Student: The target is a DUF924 domain-containing protein: MTYQDILNFWFNEIDQELWFKKDDAFDQELLRRFGTVHTQAKNGELSQWRDCLEGCLAEIIVLDQFSRNLFRDKPEAFAYDGMALVLAQEAIRHFNVSDLPVEQQAFLYMPFMHSESLVIHEEALTLFAGEGLENNYAFELKHKVIIERFGRYPHRNQVLGRESTPEELEFLAGPDSSF

The starting design is a 69-residue minibinder: QSDEGLTKKEKRARRFRKAMMEVLEDMVAKGAERLILKAFVRLLKIFARKRGDPLLMKMTKEHQKKYGL

Where do they meet?

Tutor: Two binder helices and their connecting loop cover a mostly helical site. The target offers a largely nonpolar patch around Tyr137, Ala138, Leu141 and Val145, bordered by charged residues such as Glu134, Lys144, Glu148 and Arg149. All structures and effects on binding here are computed, not measured.

Student: In the starting design, our baseline, binder Arg15 in helix 1 and Glu33 in the loop form salt bridges with target Glu134 and Arg149, respectively. What's the effect of R15K with E33Y?

Tutor: Negative, and predicted to be strongly so. The mutant has no reliable placement. Disrupted charge pairing could explain that, but neither substitution can be singled out.

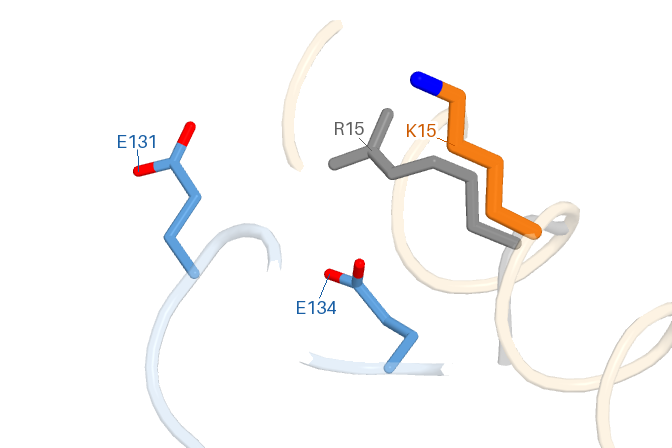
R15K overlaid on the earlier pose near target Glu131 and Glu134, with the old side chain gray, the new orange and target residues blue. Only one of the repeated predictions is pictured each time, with dashes for its possible hydrogen bonds; the description keeps to bonds found in a majority of the models.

Student: Binder Arg12 in helix 1 pairs with target Glu134, touches Glu131 and hydrogen-bonds to the backbone of Ala129 and Gly130. Is R12E predicted to make a weaker binder?

Tutor: Yes, much weaker in the prediction, with no dependable pose. The target's two glutamates probably repel the new one.

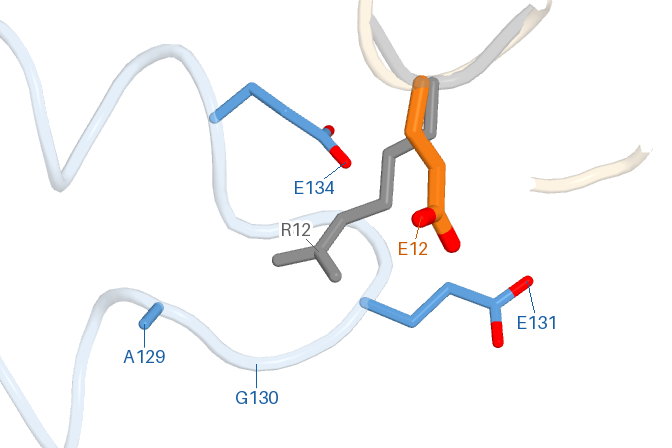
R12E overlaid on the earlier pose near target Ala129, Gly130, Glu131 and Glu134.

Student: Binder Ile36 in helix 2 rests against target Val145, Ile146 and Phe171. Would I36F be expected to raise or lower binding?

Tutor: The prediction is a sharp drop. No convincing arrangement emerges, perhaps because the ring is too bulky for that nonpolar space.

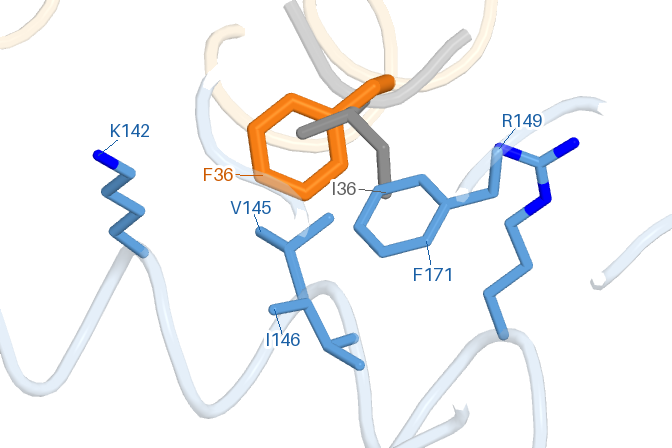
I36F near target Val145, Ile146 and Phe171.

Student: Binder Phe16 in helix 1 touches target Glu134 and Tyr137, and binder Phe47 in helix 2 meets the same tyrosine. How does F16M with F47T change predicted affinity?

Tutor: It probably raises it greatly, and this mutant becomes the baseline. Met16 and Thr47 keep those partners, while binder Ala19 gains contact with target Glu134. Smaller side chains may fit better around Tyr137, though the credit belongs to the pair.

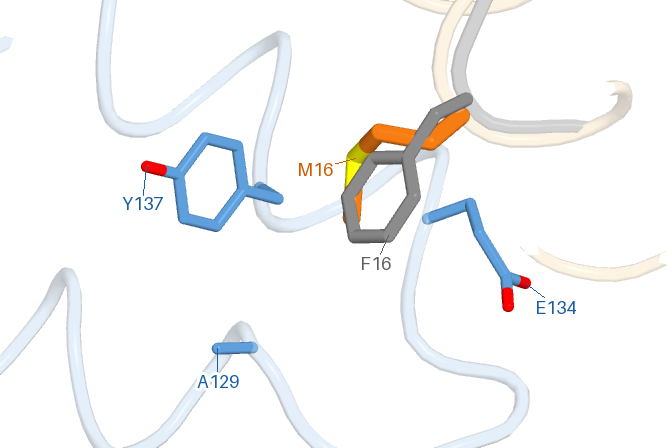
F16M near target Ala129, Glu134 and Tyr137.

Student: Binder Ala19 in helix 1 now lies against target Glu134 and Asn135. Would A19L be a step backward?

Tutor: Yes, predicted binding worsens considerably. Leucine touches target Asn135 and Ala138, but binder Lys8 and Arg15 lose their salt bridges to target Glu131 and Glu134. Its bulk may push the helix away.

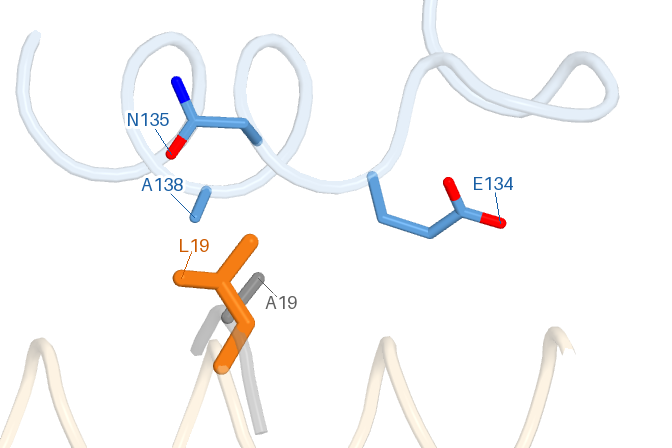
A19L near target Glu134, Asn135 and Ala138.

Student: Binder Met27 in helix 1 leans on target Lys142. What's the effect of M27E?

Tutor: Negative, by the prediction, even though glutamate forms a salt bridge with Lys142. Binder Lys30 shifts from target Asp176 to Pro175. The new bridge may not repay the cost of stripping water from a charge.

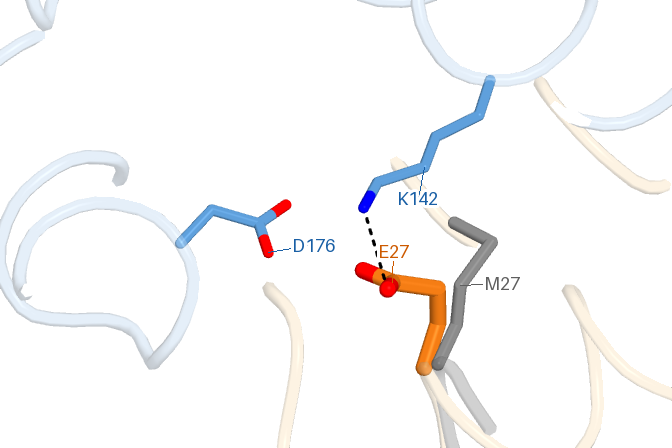
M27E near target Lys142 and Asp176.

Student: Binder Met16 contacts target Glu134 and Tyr137. Might M16W weaken modelled binding?

Tutor: Yes, weaker binding is expected. Tryptophan also reaches target Ala129, and binder Thr47 gains a hydrogen bond to target Tyr137, so the contacts don't explain the loss.

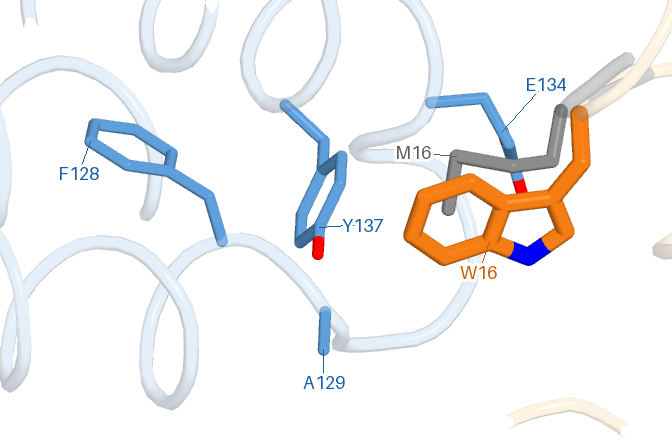
M16W near target Ala129, Glu134 and Tyr137.

Student: Binder Ile36 still meets target Val145, Ile146 and Phe171. Is I36L predicted to raise or lower binding?

Tutor: Neither, most likely, so isoleucine stays. Leucine keeps only Phe171 of those partners, yet an aliphatic side chain of similar size seems tolerated where phenylalanine is not.

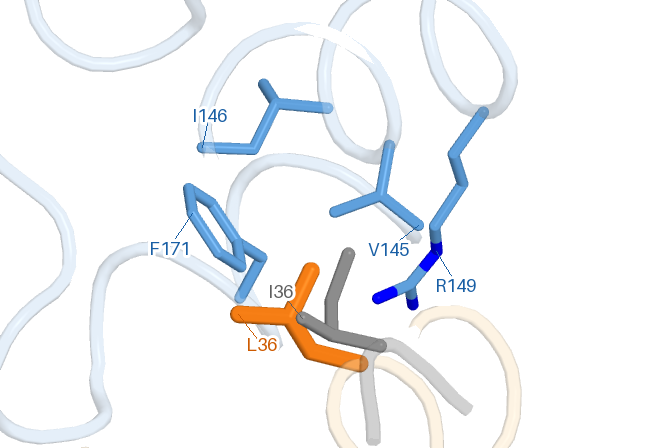
I36L near target Val145, Ile146 and Phe171.

Student: Binder Leu43 in helix 2 touches target Leu141, Lys144, Val145 and Glu148. How does L43E change computed affinity?

Tutor: It probably raises it, and Glu43 joins the baseline. It still touches target Leu141 and forms a salt bridge with Lys144, which seems to outweigh having Glu148 nearby. Binder Thr47 also gains a hydrogen bond to target Tyr137.

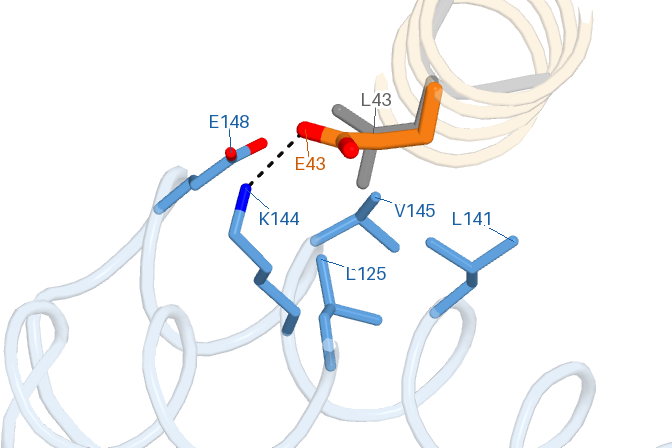
L43E near target Leu141, Lys144 and Glu148.

Student: Binder Arg12 now just rests on target Glu131, while binder Thr47 has that hydrogen bond. Would R12A with T47S be a step backward?

Tutor: No, the prediction is more like standing still, and neither is kept. Both smaller residues only graze the target. Binder Arg15 gains a salt bridge to target Glu131, which may compensate.

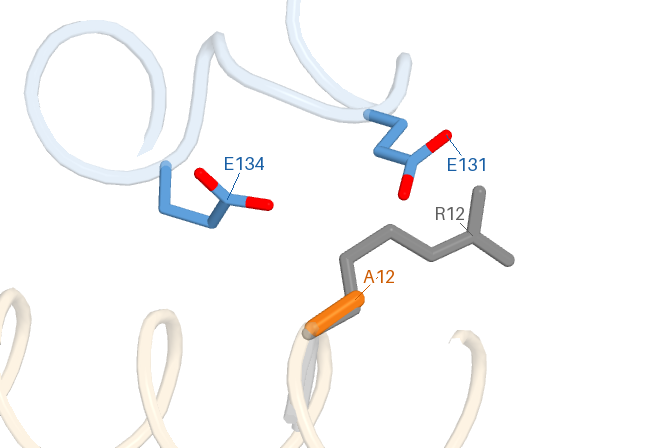
R12A near target Glu131 and Glu134.

Student: Gly31 in the binder's loop just brushes target Pro175. What's the effect of G31I?

Tutor: Negative, as modelled. Isoleucine reaches target Phe171, so the contacts offer little explanation. The loop may need a backbone shape that comes easily to glycine.

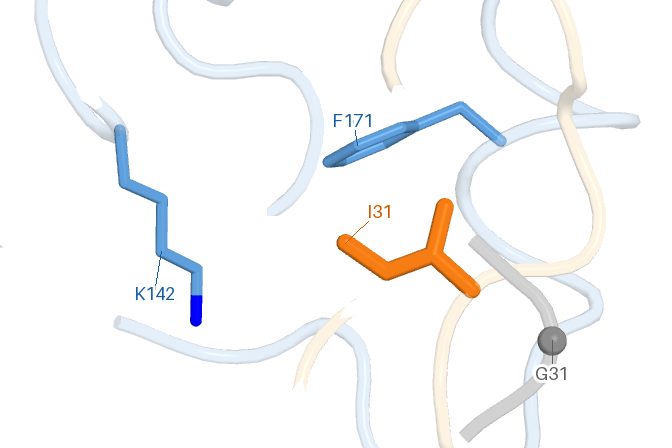
G31I near target Lys142 and Phe171, with the old binder overlaid on the new pose.

Student: Returning to binder Met16, against target Glu134 and Tyr137, is M16Y expected to make a weaker binder?

Tutor: Yes, it is predicted to, despite new hydrogen bonds to the target backbone at Phe128, Ala129 and Gly130. Together with the tryptophan mutant, this suggests flexible methionine fits better than an aromatic ring.

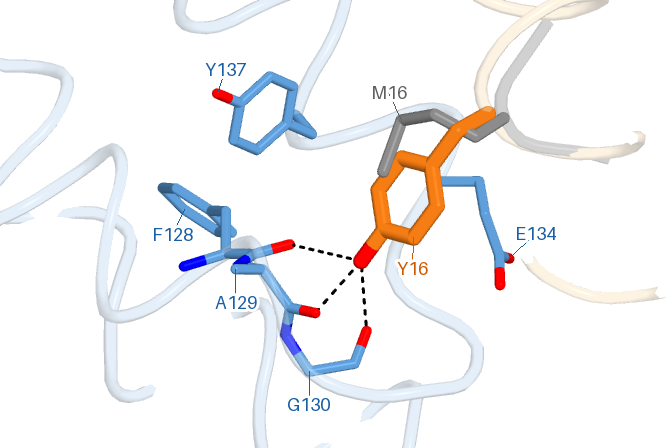
M16Y near target Phe128, Ala129, Gly130, Glu134 and Tyr137.

Student: Binder Leu35 in helix 2 lies along target Arg149. Would L35Q be predicted to raise or lower binding?

Tutor: Neither is expected, and leucine stays. Glutamine makes the same contact, which apparently doesn't require a nonpolar residue.

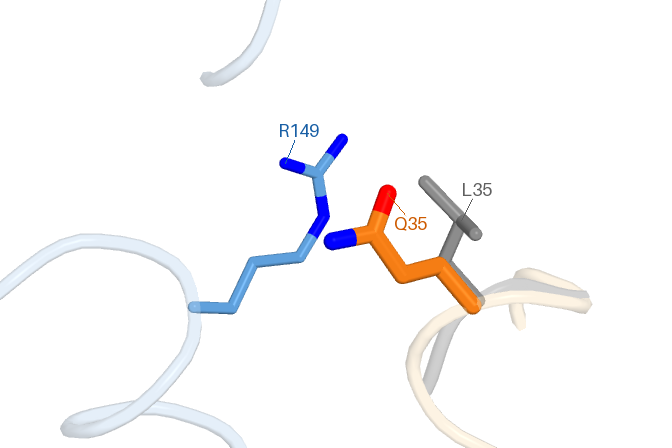
L35Q near target Arg149.

Student: Binder Gly31 skims target Pro175, and binder Glu43 pairs with target Lys144. How does G31S with E43Y change modelled affinity?

Tutor: It probably lowers it. Serine adds no contact, while tyrosine hydrogen-bonds to target Lys144 and Glu148 but gives up the salt bridge. That loss, the altered loop or both could be responsible.

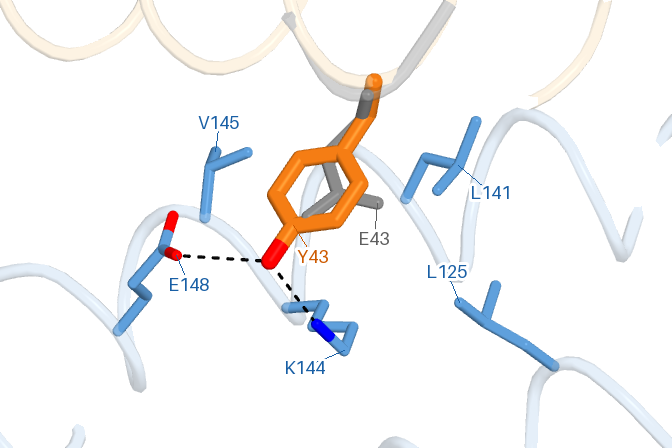
E43Y near target Leu141, Lys144, Val145 and Glu148.

Student: Binder Leu44 in helix 2 hardly reaches target Leu141. Would L44F be a step backward?

Tutor: No, predicted binding holds level, and the baseline stands. Phenylalanine meets Leu141 more fully, but binder Met20 loses contact with target Tyr137, possibly an even trade.

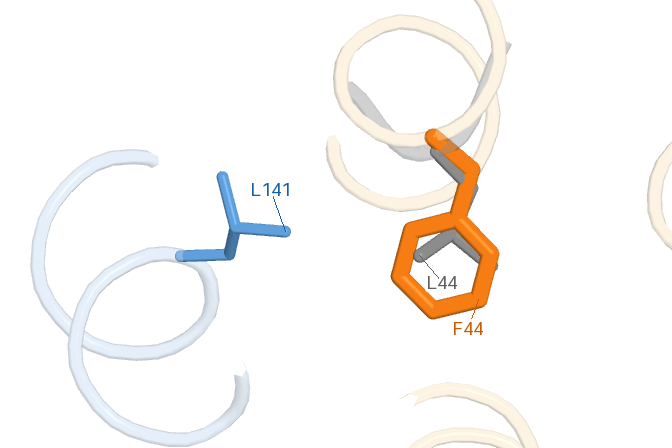
L44F near target Leu141.

Student: Binder Ala39 in helix 2 sits against target Val145. What's the effect of A39E?

Tutor: Neutral in the prediction, so alanine stays. Glutamate keeps that contact and binder Phe40 also reaches Val145, but repulsion from target Glu148 may cancel any benefit.

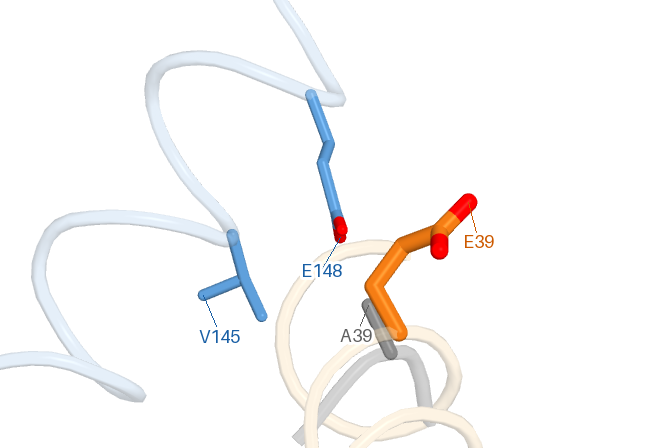
A39E near target Val145 and Glu148.

Student: Binder Arg12 still rests on target Glu131. Might R12H weaken computed binding?

Tutor: It is predicted to strengthen it, in fact, and His12 enters the baseline. Histidine hydrogen-bonds to target Glu134 and the Ala129 backbone while touching Gly130 and Glu131. Binder Arg15 adds a salt bridge to target Glu131. The compact polar ring seems to suit this target loop.

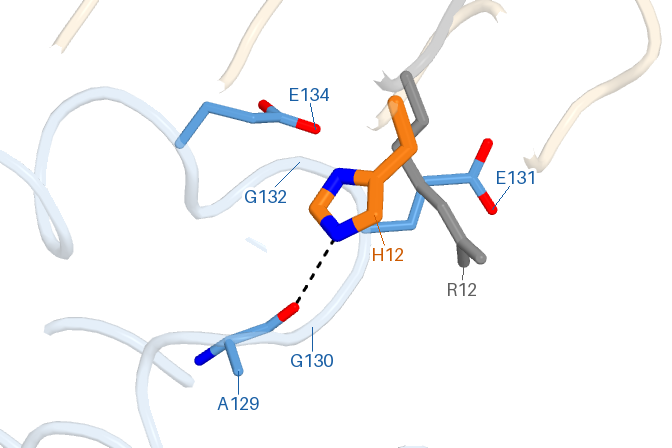
R12H near target Ala129, Gly130, Glu131 and Glu134.

Student: Ala32 in the binder's loop grazes target Pro175, and binder Glu43 bridges to target Lys144. Would A32Q with E43R be expected to raise or lower binding?

Tutor: Lower it substantially, by the prediction. Glutamine makes only glancing contacts. Arginine pairs with target Glu148 but sits near positive Lys144, and binder His12, Met20 and Ile36 each lose contact with a partner. The charge reversal may shift the interface, though its effect isn't isolated.

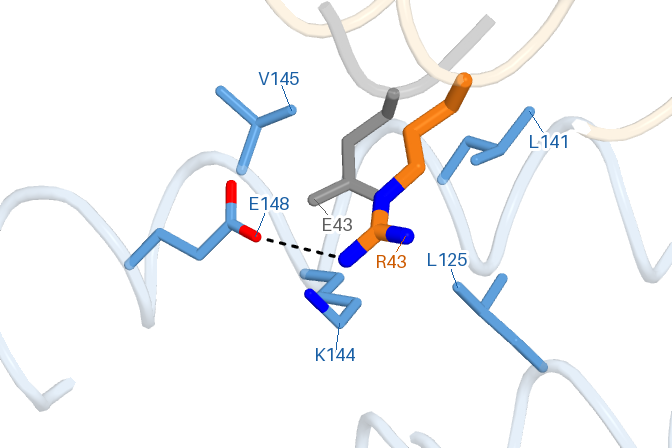
E43R near target Leu141, Lys144 and Glu148.

Student: Which design ranks highest overall?

Tutor: The one carrying R12H, F16M, L43E and F47T, which has a confidently modelled interface and is predicted to bind far better than the start: QSDEGLTKKEKHARRMRKAMMEVLEDMVAKGAERLILKAFVRELKITARKRGDPLLMKMTKEHQKKYGL

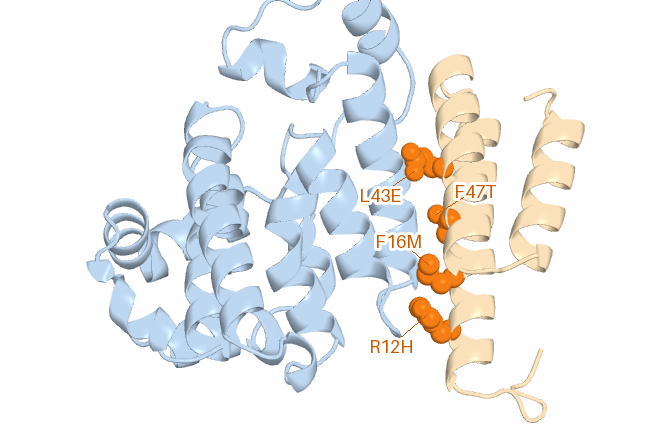
The final complex, with the target pale blue, the binder pale orange and side chains that differ from the start as orange spheres.

Student: What does this target want from a binder?

Tutor: The predictions favor a nonpolar core, with binder Met20, Val23, Ile36 and Phe40 covering the target helix from Tyr137 to Ile146. Around it, binder His12 and Arg15 engage target Glu131 and Glu134, while binder Lys30, Glu33, Arg42 and Glu43 pair with target Asp176, Arg149, Glu148 and Lys144, respectively.

On the binder, they also favor methionine at 16, alongside threonine at 47, as well as alanine at 19, methionine at 27 and glycine at 31. Positions 35, 39 and 44 look more tolerant. They argue against glutamate at 12 or 27, aromatic rings at 16 or 36, bulk at 19 or 31 and, less certainly, tyrosine or arginine at 43. An extra hydrogen bond or salt bridge does not by itself ensure better predicted binding.